The binder, a nanobody (VHH), covers a mostly helical patch on a RidA family protein, where small alanine side chains lie among charged and polar ones and short loops form the rim.

Target sequence: MPGQVRSVVNTKSAPEPVQAYSQAVRVSGGSLLFVSGQVAADLNGAVVGVGDAAAQTKRVLANIQAILASQGAAMTDVIEFTTYLVGRESVAGYMAGRSEVFPEMYPDGDFPTNTVLVISGLAREDFLVEISAIAALP

Starting nanobody: QVQLQESGGGLVQAGGSLRLSCAASGNILLFRNMGWYRQAPGKEREFVAAILREDFTAYADSVKGRFTISRDNAKNTVYLQMNSLKPEDTAVYYCASLSRRYWGQGTQVTVSS

The predicted pose of the binder on its target:
């Protein structure tokens, strides 16, 4: 199947990205897939990586990847992440976990947009990371 | 150089079983998240199963409970055990990285009624 047009936007009229995100992503054609916020839960709902934001980030991204794969999509089809981290202390773990998995997920470095927020808590106390996504499908 | 090679396809009667293999070579760090896809004649390629770097798995609804994906990290090989096969499972089966950047050449599975 030919790839759908999803192009990364980079302009020098705005600050260059300092992390693994794009300034904007332009999409034409196709449909949209809205992925509910994923937390670091396994298929039975048990928490993966208690107290470990890096392990939780890897599991959250893996859960998103599995949902996309079920629809024939890949992480490279994601146009936007919204990232919620519990407490300032989770930021370093999130970045470490992300850096461990993103090279395989984004082999060409064409990242989606991403908003990263530090919050006071998630729906369950053990979860440190929640990420939602929007993907563009052909 | 990166290569994915499928094997294990063939002709089987409905209700039967097959086990597909996918051997990876080259930069294997790019193959920690792998999937099986299939394409029947005249249809679009569709997702079948995935195995993630922590060995968590996901399945398309149409194969859940019948197919099992697994991995042998020592052999850099991913497997798809296909049980209770139906004629609707007839397709060329491909393994791929979940980024869809790297694909095998496919192996034919034919399920006769």

Residues are numbered sequentially along each chain, not by an antibody convention. All structures and outcomes here come from computation, not experiment.

In the starting model, CDR1 hydrogen-bonds to target Gln65 and Glu104, while CDR2 lies against target Arg59 and Ala62 and pairs with Glu100. CDR3 reaches target Asp77, Pro107 and Asp108, and framework Phe47 covers target Ala69 and Ser70. Each candidate is made from the baseline, the best design so far, and judged against it.

The model says L52V weakens the interface with the target. Binder Leu52, in CDR2, rests on target Ala62, and with valine the complex cannot be placed reliably. Valine is shorter and branches closer to the backbone, so it may fail to reach the helix. Leu52 stays.

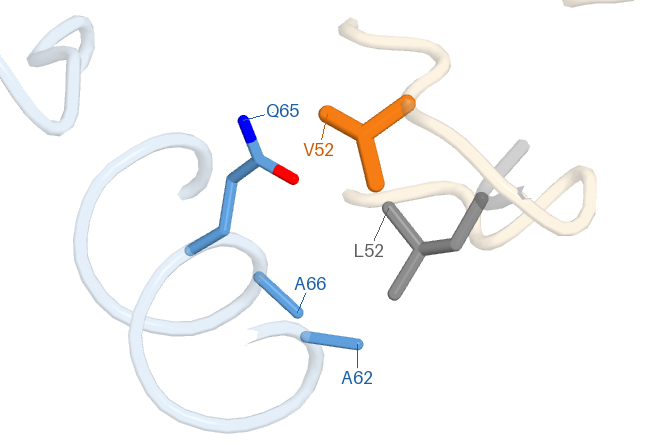
L52V beside target Ala62, Gln65 and Ala66, with the old side chain in gray, the new one in orange and target residues in blue. These views use one predicted model apiece and draw its polar contacts as dashes; some don't hold up in repeat predictions, and the text doesn't count them.

The F56P variant shows essentially unchanged predicted binding. Binder Phe56, also in CDR2, leans on target Arg59, which proline only grazes. The aromatic contact appears to be worth little, or its loss is offset by something else. The baseline keeps Phe56.

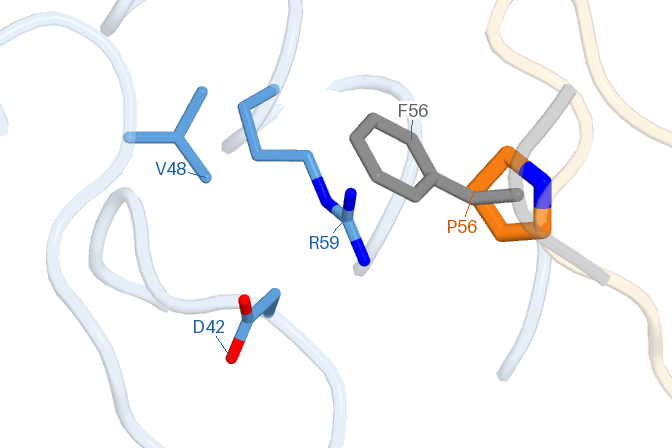
F56P with target Asp42, Val48 and Arg59.

Model output for F56I: greatly improved predicted binding to the target. In place of the ring against target Arg59, isoleucine makes light contact with Arg59, Ala62, Asn63 and Ala66. These touches alone hardly explain so large a gain. A compact, branched hydrophobic group may let CDR2 settle along the helix, and binder Leu52 does now reach target Gln65 and Ala66 as well as Ala62. F56I enters the baseline.

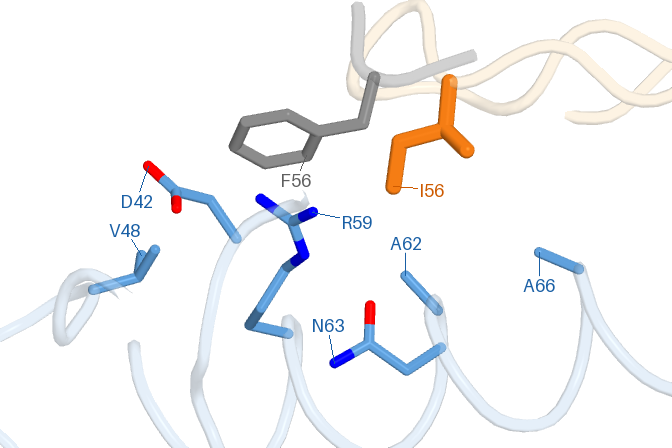
F56I with target Asp42, Val48, Arg59, Ala62, Asn63 and Ala66.

The model says L52Q+R101Y sharply weakens the interface. In the baseline, binder Leu52 covers target Ala62, Gln65 and Ala66, while binder Arg101 in CDR3 lies against target Pro107 and forms a salt bridge with Asp108. The candidate has no dependable bound structure. It puts a polar amide on a largely nonpolar spot and removes a charge pair, and either could be responsible. Neither mutation is kept.

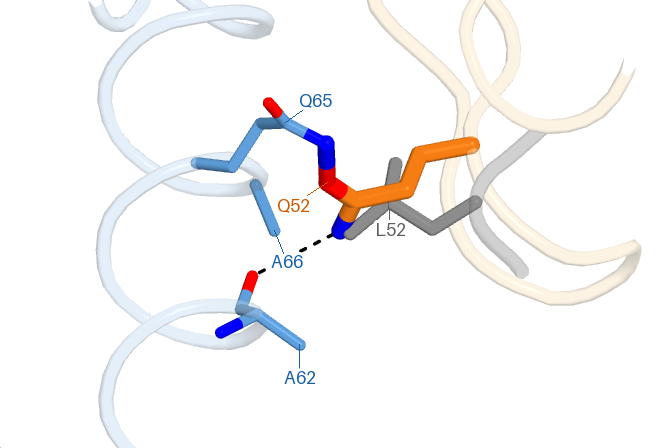
L52Q with target Ala62, Gln65 and Ala66.

The N33Y+E54D variant shows much poorer predicted binding. Binder Asn33 in CDR1 fits against target Gln65 and Glu104 and hydrogen-bonds to both, and binder Glu54 in CDR2 rests on target Ala62. After the change, the model settles on no trustworthy arrangement. Tyrosine may be too bulky for the asparagine's niche, and aspartate has less reach than glutamate, but their effects cannot be separated. The baseline stands.

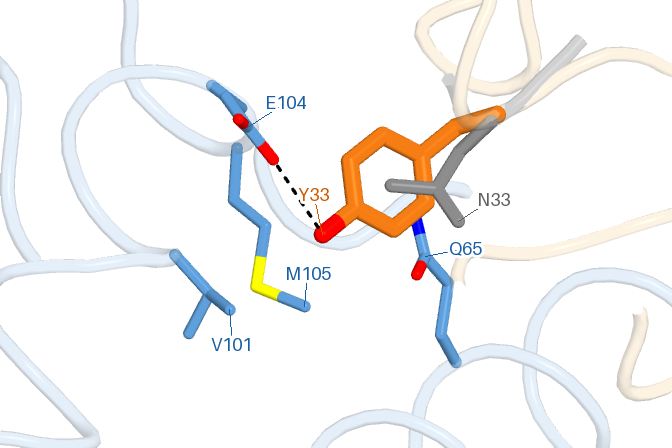
N33Y with target Gln65, Val101, Glu104 and Met105.

Model output for R100Q: impaired predicted binding. Binder Arg100 in CDR3 hydrogen-bonds to the backbone of target Gly72 and forms a salt bridge with Asp77. Glutamine keeps the hydrogen bond but, being neutral, gives up the bridge. Elsewhere, binder Asn33 loses its bond to target Gln65, Phe47 leaves target Gly72, and Arg101 leaves target Pro107. The charge pair thus seems to help position the wider interface. Arg100 stays.

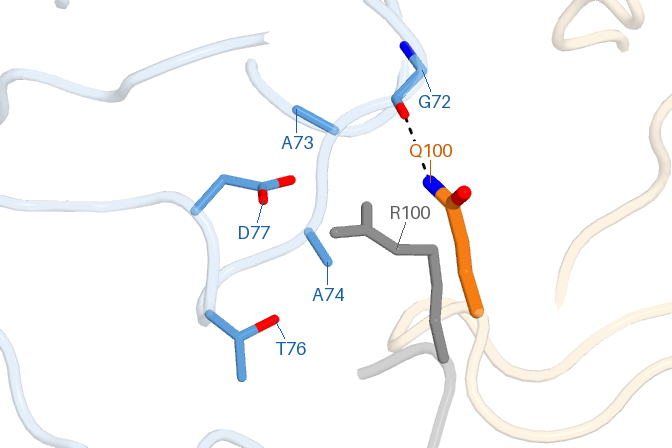
R100Q with target Gly72, Ala73, Ala74, Thr76 and Asp77.

The model says L29I leaves the interface intact, with about the same predicted strength. Binder position 29 in CDR1 only brushes target Glu104, whether it holds leucine or isoleucine. Exchanging similar hydrophobic groups at the margin plausibly changes little that the target encounters. The mutation is not carried forward.

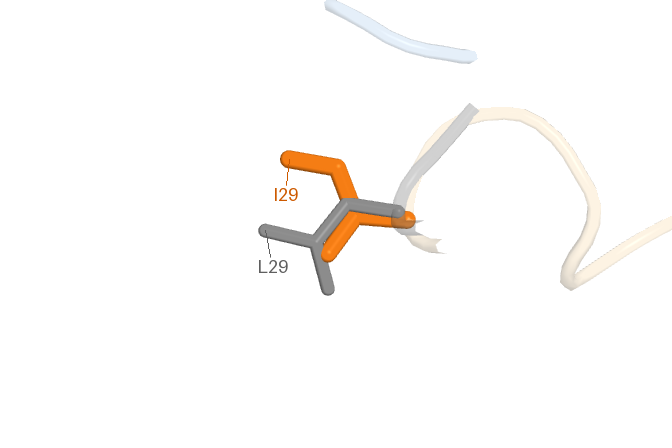
L29I, with no target residue near enough to be drawn.

The F31V variant shows better predicted binding. Binder Phe31 in CDR1 makes only glancing contact with target Glu104, and so does valine. Binder Arg100 even loses its hydrogen bond to the backbone of target Gly72, so the contacts do not explain the gain. An effect on the shape of CDR1 is one possibility. F31V joins the baseline.

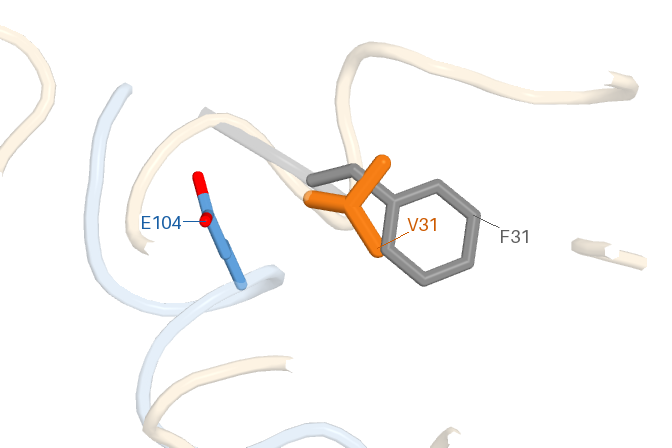
F31V with target Glu104.

Model output for L98V: severely impaired predicted binding. Binder Leu98 in CDR3 sits against target Gln65, and valine still does. The losses appear in other loops, where binder Asn33 no longer hydrogen-bonds to Gln65 and binder Glu54 comes off target Ala62. Leucine's length and shape may hold Gln65, or the surrounding loops, in an arrangement that supports those contacts. Leu98 stays.

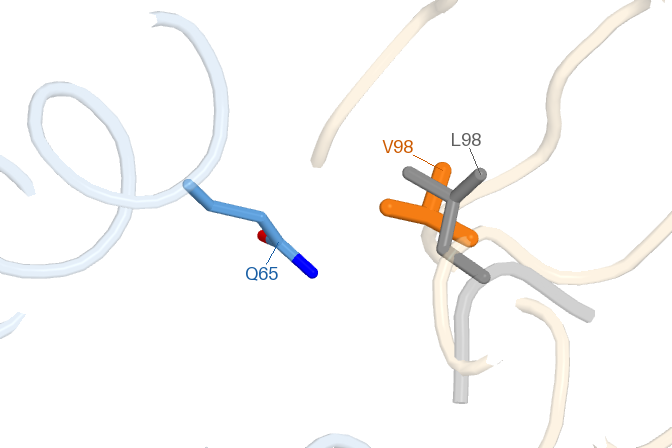
L98V with target Gln65.

The model says L52A greatly weakens the interface. Alanine cuts the binder side chain that spans target Ala62, Gln65 and Ala66 down to a methyl group, and the docking becomes uncertain. Together with the valine result, this suggests that the flat, alanine-rich helix face needs a hydrophobic partner with leucine's reach. The baseline is unchanged.

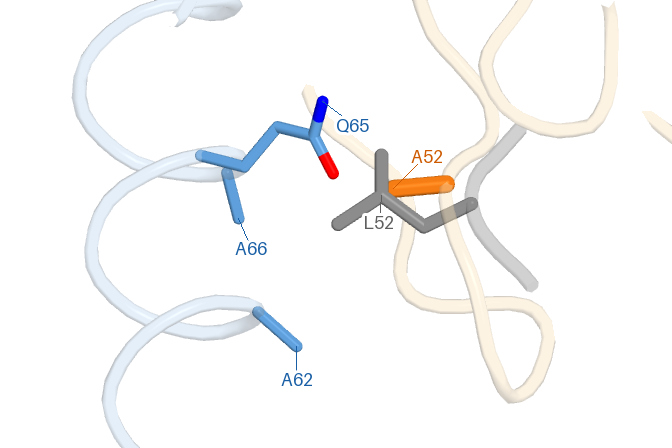
L52A with target Ala62, Gln65 and Ala66.

The S99G variant shows far poorer predicted binding. Binder Ser99 in CDR3 nestles against target Pro107, whereas glycine loses that contact and only skims Ala74 and Thr76. A close approach of like charges, binder Arg53 and target Lys58, also disappears, but any relief is insufficient. Glycine probably both leaves a gap and loosens the loop that presents Arg100 and Arg101. Ser99 stays.

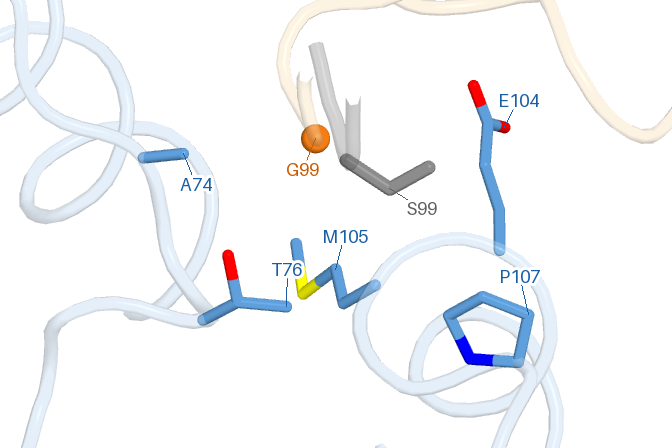
S99G with target Ala74, Thr76, Glu104, Met105 and Pro107.

Model output for L29T+L30M: improved predicted binding. In CDR1, binder position 29 remains in faint contact with target Glu104. At position 30, leucine only skirts target Pro103 and Glu104, while methionine lies firmly against both and extends to Pro107. Its flexible, unbranched chain seems well suited to these proline rings. That offers a likely explanation, although neither mutation is tested alone. Both enter the baseline.

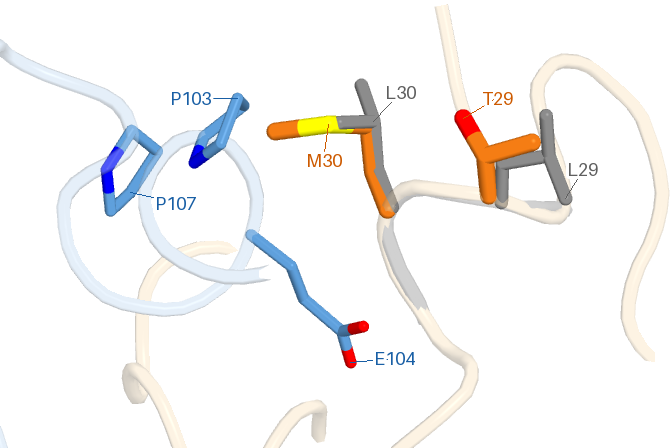
L29T+L30M with target Pro103, Glu104 and Pro107.

The model says N33K strongly weakens the interface. With lysine replacing the binder asparagine that hydrogen-bonds to target Gln65 and Glu104, no convincing complex emerges. A positive charge might seem a good match for Glu104, but lysine is longer and its side chain cannot accept a hydrogen bond. The site appears to want a short amide, which also fits the result of the tyrosine-containing candidate. Asn33 stays.

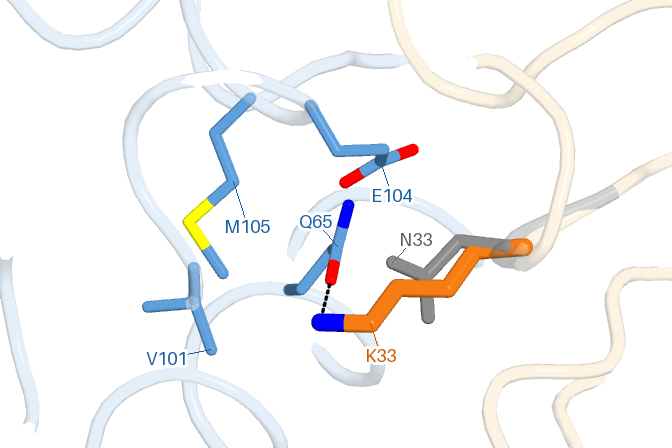
N33K with target Gln65, Val101, Glu104 and Met105.

The E54D+I56F variant shows much poorer predicted binding. Binder position 54 trades its contact with target Ala62 for a salt bridge with Arg59. At binder position 56, the light isoleucine contacts along the helix give way to a ring against target Leu43 and Ala66. Returning to phenylalanine reverses an earlier large gain and may account for the drop, though the aspartate's share is unknown. A new salt bridge evidently does not guarantee a better prediction. Neither mutation is kept.

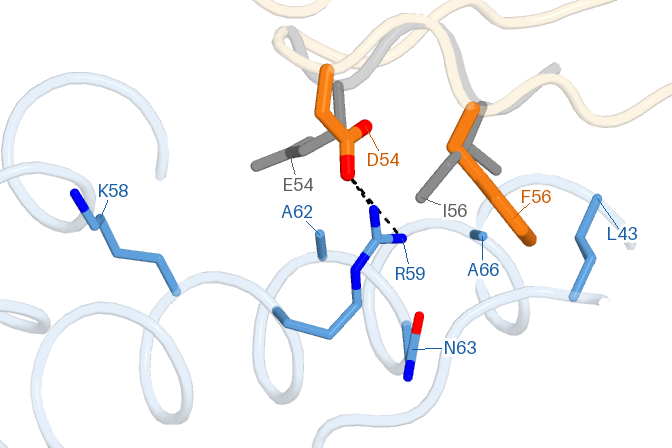
E54D+I56F with target Leu43, Lys58, Arg59, Ala62, Asn63 and Ala66.

Model output for A58V: improved predicted binding. Binder Ala58 in CDR2 contacts target Ala69, and valine covers Ala66 and Ser70 as well. The added methyl groups probably fill space above these small residues, extending the nonpolar contact along the helix. A58V joins the baseline.

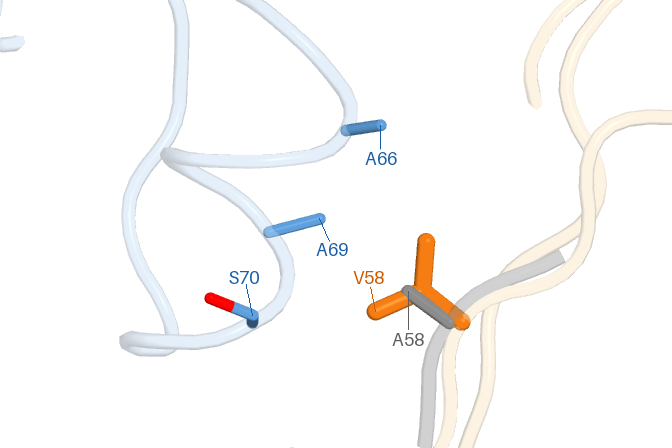
A58V with target Ala66, Ala69 and Ser70.

The best design overall carries L29T+L30M+F31V+F56I+A58V. It is predicted to bind far better than the starting nanobody, and its modelled interface is a confident one.

Final sequence: QVQLQESGGGLVQAGGSLRLSCAASGNITMVRNMGWYRQAPGKEREFVAAILREDITVYADSVKGRFTISRDNAKNTVYLQMNSLKPEDTAVYYCASLSRRYWGQGTQVTVSS

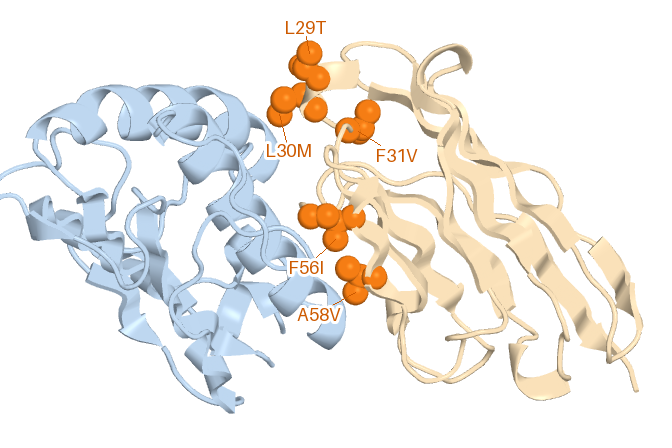
The whole final complex, with the target in pale blue, the binder in pale orange and side chains that differ from the start as orange spheres.

On this target, the predictions favor aliphatic side chains of well-matched size along the helix from Arg59 to Ser70. Binder Leu52 covers target Ala62, Gln65 and Ala66, Ile56 lies against Arg59, and Val58 spans Ala66, Ala69 and Ser70, with framework Phe47 alongside. Target Gln65 is best served by binder Leu98 together with the short amide of Asn33, which also hydrogen-bonds to target Glu104.

Around the rim, the favored design pairs binder arginines with target acids: Arg100 with Asp77, Arg101 with Asp108 and Arg53 with Glu100. Only the Arg100 pairing is tested in isolation. Near target Pro103 and Pro107, the predictions favor keeping binder Ser99 and adding Met30, the latter in company with Thr29. They also prefer valine to phenylalanine at binder position 31, for reasons the contacts leave open.

The changes to avoid, by these predictions, are shortening binder Leu52 or Leu98, placing a long or bulky residue at 33, restoring phenylalanine at 56, putting glycine at 99 and removing the charge at 100.